Student: A leucine in a loop of the target, an acylphosphatase from the Terrabacteria group, sits among a cluster of side chains from a 94-residue minibinder.

The target is: MKRRIVALVSGRVQGVGYRAFARKHAVELGLAGYAENLPDGRVEVVAEGPEDALEHFLHFLRQGPRLSRVESVEVQWSDPVGLEGFHVY

The starting binder is: SKSAYQKAAEKFSNKYDAVDFLQMLANLLKALKEHGEEDKDVKIFKEDYPDVYKEGMKLFKEAPNIKKLLEEIREEIKKREKEQRKKRRKRKKR

Structure prediction before any mutation:
Amino acid sequence: MKRRIVALVSGRVQGVGYRAFARKHAVELGLAGYAENLPDGRVEVVAEGPEDALEHFLHFLRQGPRLSRVESVEVQWSDPVGLEGFHVY
Amino acid sequence: SKSAYQKAAEKFSNKYDAVDFLQMLANLLKALKEHGEEDKDVKIFKEDYPDVYKEGMKLFKEAPNIKKLLEEIREEIKKREKEQRKKRRKRKKR
């Protein structure tokens, strides 16, 4: 069953390869969505796909790449809107 | 007219989004300026992002004023983020 997440990632998460890390894992998991740097220093990650794939993706988002320090990931679950591909903004 | 860091971002555009590349480059240059090559983050860049590391080391060695270079890169990031935001809105508003 397809679901959607909106994850708001806080910490040392911009300029550390976070969005590229997110895209890599999303593509490996077959997820659609995007990762976007927000002006307040957070990264917004939106993903759609099977619920179990999204749970694995969240595990990676909480870990982040080695340069990062993820302090929190706030997650909202919802129904998918039909996103295609995974983009970095 | 194009700067070395702009050319580098374009060179690696098939591997990195330009904003991600420039942000990583700025953080690497700042770490080099403040802490030197033995900095923990500089070592991680060398291991995990060797292409960013190589370009950053070249810029660090060649630039006459690292503080001014960092300011220029940060302004370029802001410019490109505006362009990316326009593209995101276009894709989201189908």

How do they meet?

Tutor: That leucine is the target's L67. Binder helix 3 lies against it and R66, helix 2 covers the target's G15 loop, and helix 5 reaches its strand residues Y34, E36 and Y89. All structures and binding effects here are model predictions, not experimental findings. Each trial makes swaps in the best binder so far, the parent.

Student: Is the variant with D41→Y, D48→E and Q84→E predicted to bind less well than the parent?

Tutor: Yes, less well. Y41 rests against target R12 and L67 but gives up the salt bridge to R12. E48 keeps the bridge to target R66, while binder positions 84 and 91 lose their packing against target Y89. Either loss could matter.

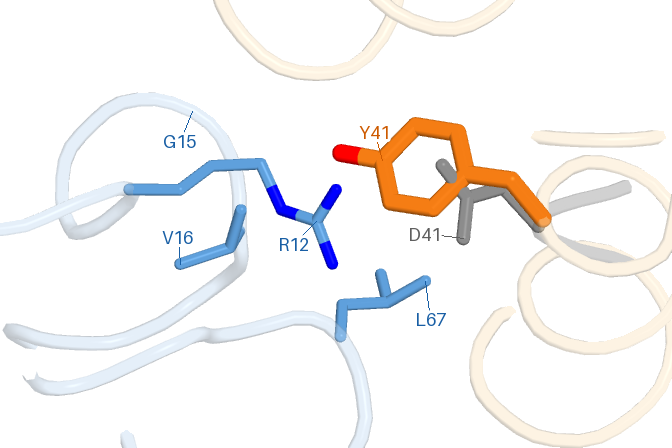
D41→Y, with the old side chain gray, the new one orange, and target R12, G15, V16 and L67 blue. The close-ups each come from a single predicted structure, whose polar contacts are dashed; the discussion ignores those that don't recur across predictions.

Student: I claim D48→T with R88→M makes a better predicted binder. Agree or disagree?

Tutor: Disagree; it is predicted to bind worse. The salt bridges to target R66 and E36 disappear. M88 still lies against target Y34 and Y89, but cannot replace arginine's charge or its hydrogen bond to Y34.

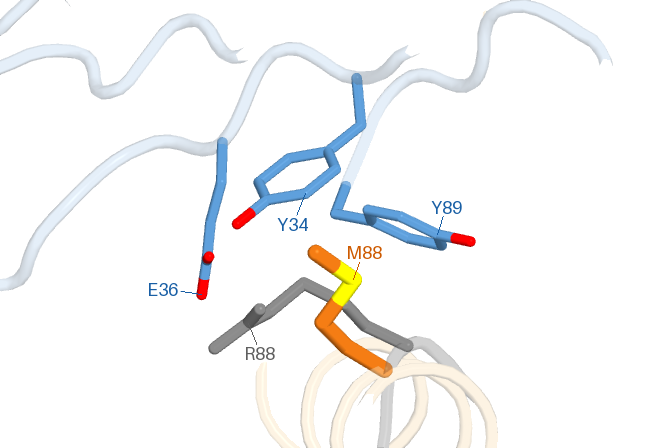
R88→M beside target Y34, E36 and Y89.

Student: Do M24→R, D48→T and K92→E reduce the computed affinity?

Tutor: Yes, greatly. No reliable bound arrangement emerges, so the new contacts are unknown. Plausibly, a charge is unwelcome where M24 touched target V16, and threonine cannot replace the salt bridge to target R66.

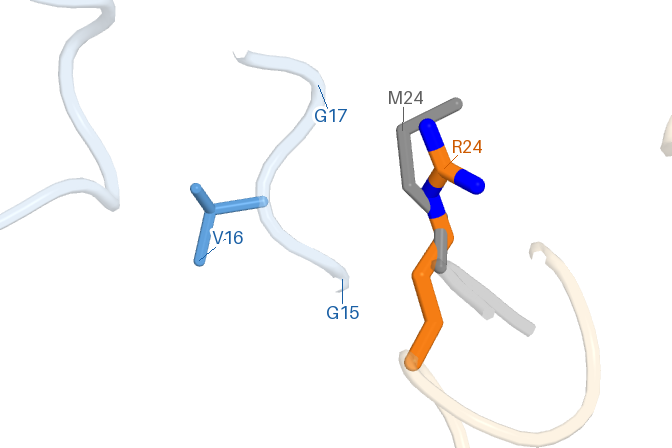
M24→R with target G15, V16 and G17.

Student: With D48→Q, R88→M and K92→N, is the design expected to bind less well?

Tutor: Yes, less well. Neutral Q48 hardly reaches target R66, M88 touches target E36 without pairing charges, and positions 88 and 92 stop hydrogen bonding to target Y34. New contacts with target N37 and P39 apparently do not compensate.

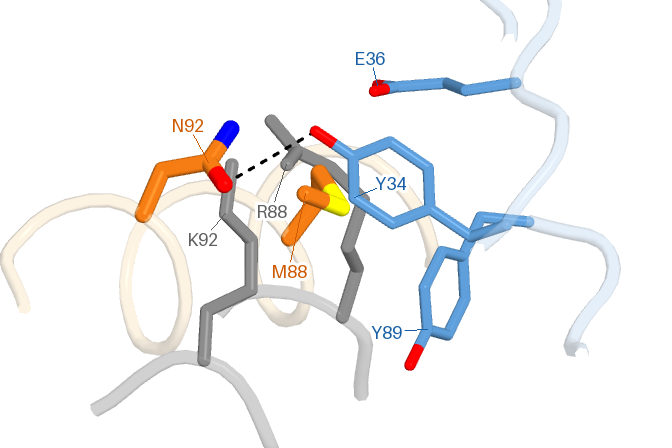
R88→M and K92→N near target Y34, E36 and Y89.

Student: Suppose V19→E, Q23→Y and K92→L improve predicted binding. Do you agree?

Tutor: I disagree; the prediction is worse. Y23 stays against target G15 but loses glutamine's hydrogen bond to target N37. L92 lets go of target Y34, and E19 only grazes target R19, forming no salt bridge.

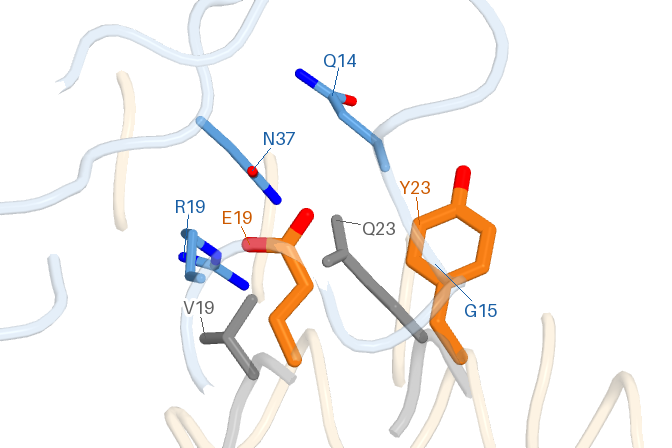
Q23→Y and V19→E near target Q14, G15, R19 and N37.

Student: Do D41→T, E81→Q and R94→W lower the modelled affinity?

Tutor: Yes, they lower it. T41 loses the bridge to target R12 and most contact with L67. Q81 only brushes target N37, W94 finds no lasting partner, and helix 5 loses hydrogen bonds to target H87 and Y34.

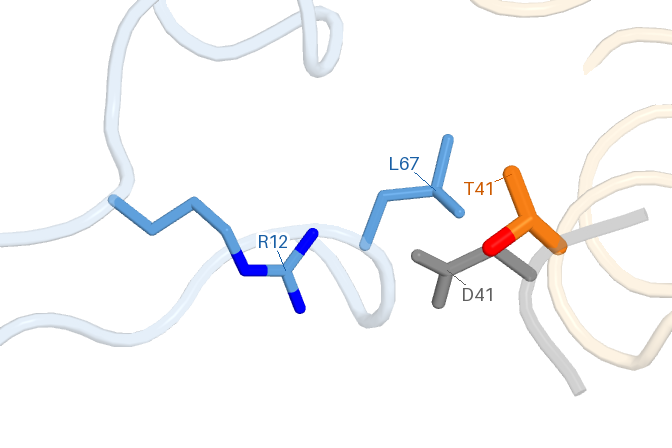
D41→T beside target R12 and L67.

Student: Is the variant with Q23→G, D48→H and E81→Q predicted to bind less well?

Tutor: No, it is predicted to bind better, and becomes the parent. G23 gives up the hydrogen bond to target N37, but Q81 now makes one, and the backbone of binder M24 bonds to that of target G15. H48 touches target R66 without a salt bridge. Removing the side chain at 23 may let helix 2 settle against the loop, though no swap is tested alone.

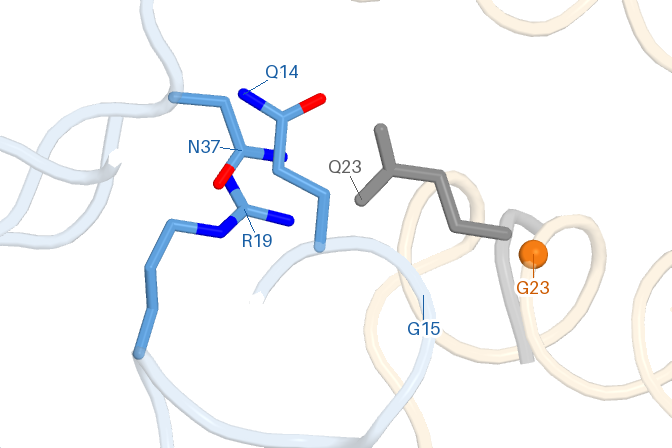
Q23→G near target Q14, G15, R19 and N37.

Student: My claim is that M24→Y with K40→Y makes a better modelled binder. Agree?

Tutor: Disagree; it is modelled as worse. Y24 spreads over target G15, V16, G17 and L67, but the backbone hydrogen bond to G15 goes. Y40 removes a positive charge near target R69, which sounds helpful. Burying the hydroxyl of Y24 without a partner may be the cost.

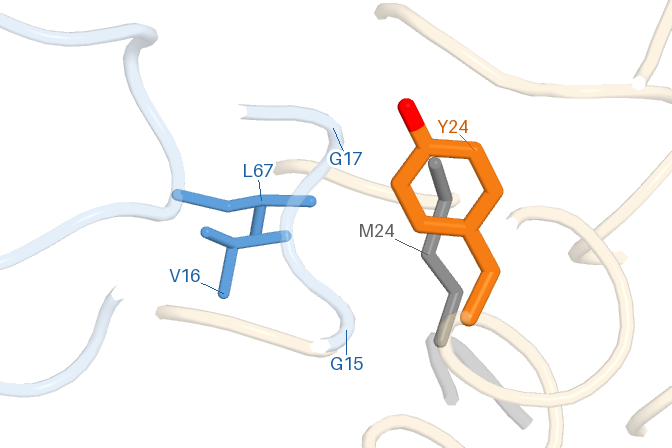
M24→Y against target G15, V16, G17 and L67.

Student: Do D41→W and Y49→F reduce the predicted affinity?

Tutor: No, they leave it about as it is, so the parent stays. W41 trades salt bridges with target R12 and R69 for packing against R12 and a hydrogen bond to the target's L67 backbone, perhaps an even exchange. F49 touches L67 as tyrosine did.

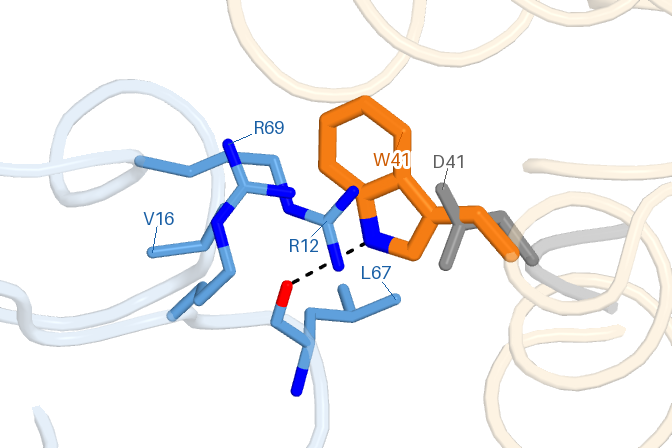
D41→W among target R12, V16, L67 and R69.

Student: Is the design with M24→F and H48→E expected to bind less well than the parent?

Tutor: No, it is expected to bind better, and both swaps carry forward. In place of the backbone hydrogen bond, F24 covers target G15, V16 and G17; glycines leave backbone exposed, which can suit a flat ring. E48 restores a salt bridge to target R66, and binder E47 forms one too. Either swap may outweigh the contacts lost by binder Q81 and Q84.

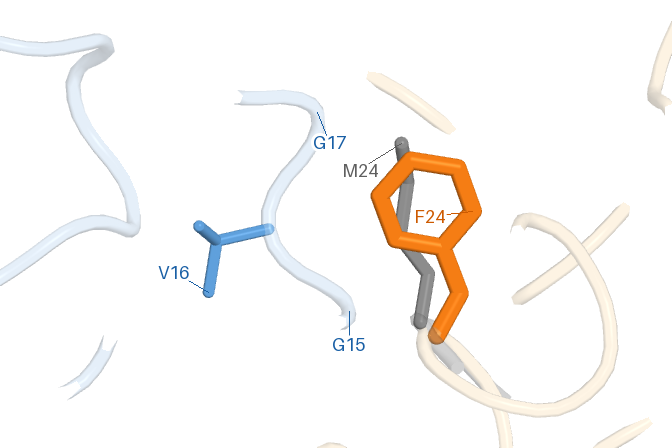
M24→F against target G15, V16 and G17.

Student: I claim D41→W with I44→V improves predicted binding. Agree or disagree?

Tutor: Agree, the prediction is better, and this is the new parent. W41 gives up the salt bridge but lies against target R12 and L67, its ring NH bonding to the L67 backbone. V44 keeps isoleucine's contacts with target R66 and L67, and binder Q81 and Q84 regain hydrogen bonds to target N37 and R19. Since W41 brought no gain alongside F49, it may depend on the smaller V44 or the changed parent.

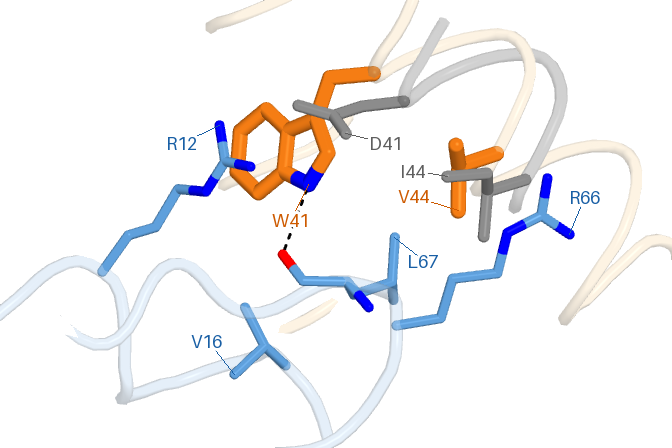
D41→W and I44→V with target R12, V16, R66 and L67.

Student: Do G23→Q and W41→L reduce the computed affinity?

Tutor: Yes, sharply. L41 still touches target R12 and L67, but its side chain cannot hydrogen bond. Q23 bonds to target Q14 and N37 while binder Q81 loses N37, suggesting that the two glutamines compete for it.

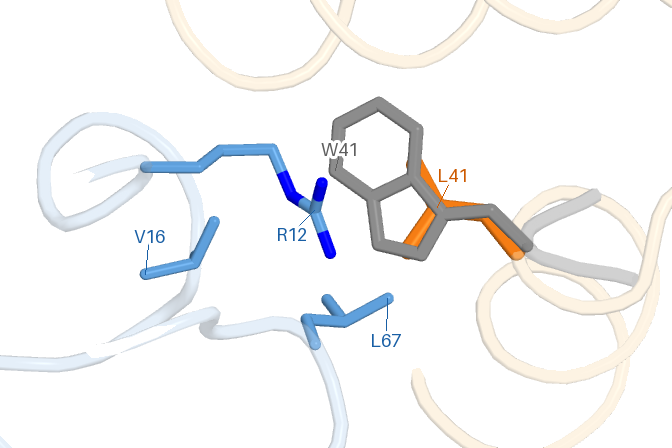
W41→L beside target R12, V16 and L67.

Student: With W41→D and E48→D, is the variant predicted to bind less well?

Tutor: Yes, less well. D41 recovers salt bridges to target R12 and R69 but loses the bond to the L67 backbone, and binder Q81 leaves target N37. D48 still pairs with target R66, so the missing tryptophan seems the likelier cause.

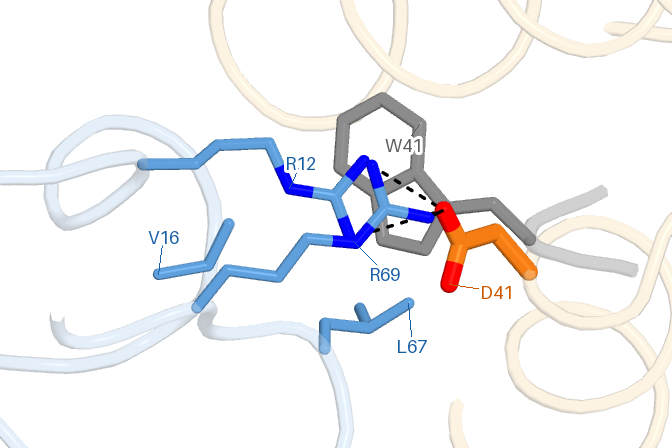
W41→D among target R12, V16, L67 and R69.

Student: Suppose N27→Y, Q81→L and R91→S give a better predicted binder. Do you agree?

Tutor: I disagree; it is predicted to bind far worse. The swaps remove hydrogen bonds from N27 to the target's Q14 and G15 backbone, from Q81 to target N37, and from R91 to target Y89. The binder shifts, leaving Y27 against target L67 and L81 against Q14. Those polar contacts probably help hold it in register.

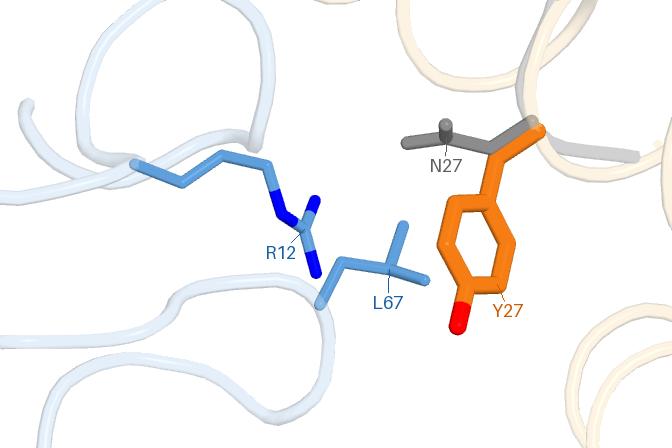
N27→Y near target R12 and L67, with the old binder laid onto the new pose.

Student: Do F24→Y and R88→T lower the modelled affinity?

Tutor: Yes, by a lot. Y24 still covers the target's G15 loop but loses the contact F24 has with target L67. Short T88 touches only target Y89, abandoning Y34 and the salt bridge to E36. Both swaps may contribute.

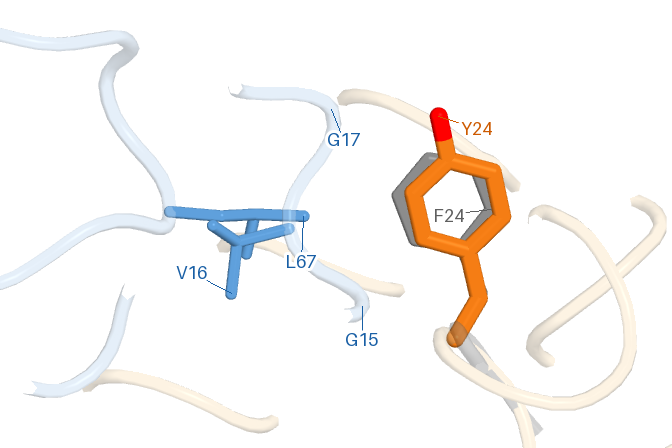
F24→Y with target G15, V16, G17 and L67.

Student: Is the variant with V19→Q and G23→S expected to bind less well?

Tutor: Yes, far less well. Q19 gains a hydrogen bond to target N37, but binder Q81 loses its own, and binder N27 loses the target's Q14 backbone. S23, like glycine, scarcely meets target G15. Crowding is possible, but the contacts do not fully explain so large a drop.

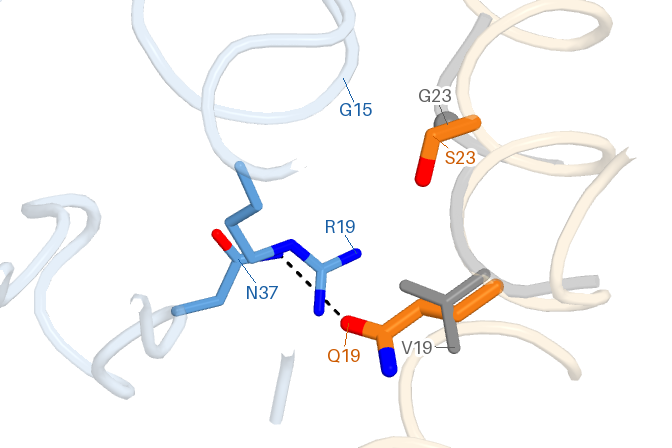
V19→Q and G23→S near target G15, R19 and N37.

Student: My claim is that G23→Y with F45→M improves computed binding. Agree?

Tutor: Disagree; it is computed to be much worse. Y23 gains contact with target G15, but M45 barely reaches target L67, where phenylalanine rested. Binder N27 and W41 each lose a bond to the target's backbone, as though the added bulk props the interface open.

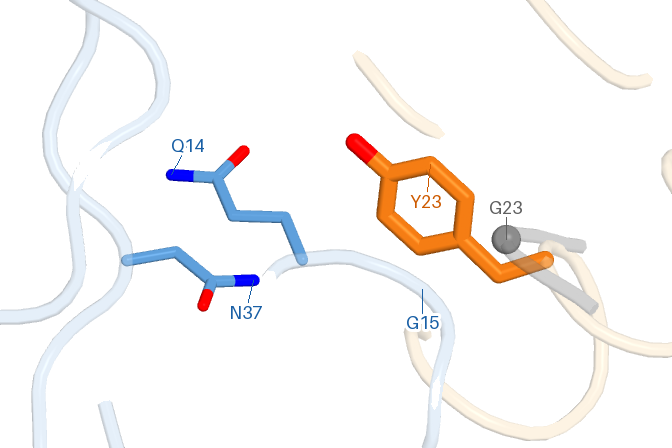
G23→Y beside target Q14, G15 and N37.

Student: Do F24→S and R91→F reduce the predicted affinity?

Tutor: Yes, severely. S24 hydrogen bonds to the target's G15 backbone, probably a poor return for the ring's broad packing. F91 touches target H87 instead of holding Y89, and binder Q81 loses target N37.

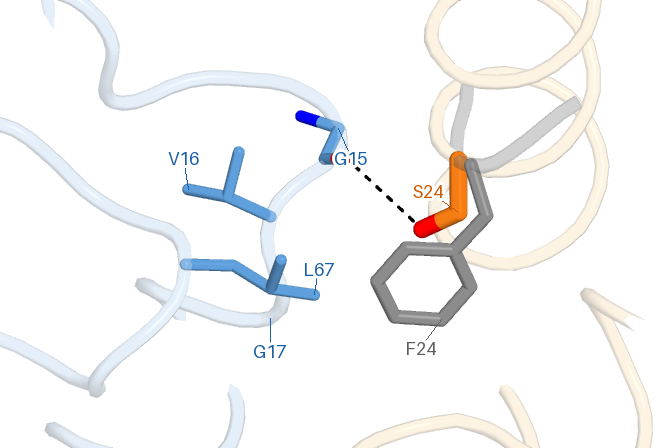
F24→S with target G15, V16, G17 and L67.

Student: Which design is best overall?

Tutor: The parent made by D41→W and I44→V, which is predicted to bind far better than the start. Altogether it carries Q23→G, M24→F, D41→W, I44→V, D48→E and E81→Q.

Its sequence is: SKSAYQKAAEKFSNKYDAVDFLGFLANLLKALKEHGEEDKWVKVFKEEYPDVYKEGMKLFKEAPNIKKLLEEIREEIKKRQKEQRKKRRKRKKR

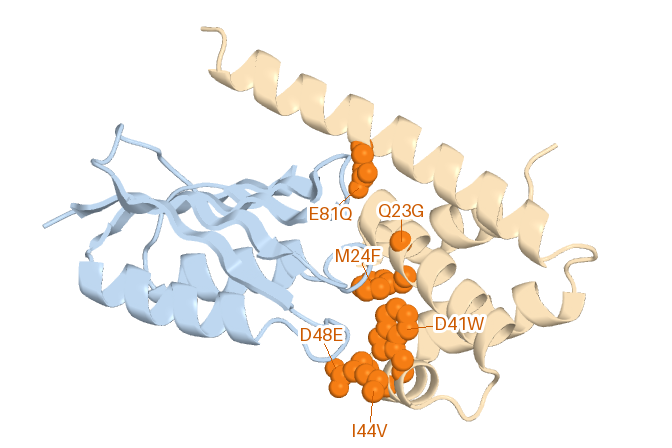
The final complex, with the target pale blue, the binder pale orange, and side chains that differ from the start as orange spheres.

Student: So what does this target want from a binder?

Tutor: The swaps come in groups, so individual roles are inferences. On helix 2, the predictions favor a close fit to the target's Q14 to G17 loop: glycine at 23, phenylalanine at 24, and asparagine at 27 bonding to the backbone. Around target L67, they favor tryptophan at 41 together with valine at 44, supported by aromatic rings at 45 and 49.

They also favor matched charges, with acids at binder 47 and 48 for target R66, acids at 17 and 20 for target R19, and arginine at 88 for target E36 and the nearby tyrosines. Binder Q81 and R91 add hydrogen bonds to target N37 and Y89.

The predictions go against designs that add a side chain at 23, put tyrosine, serine or arginine at 24, remove the arginine at 88, or place a rival to Q81 beside target N37. A new contact is worth judging by what it displaces.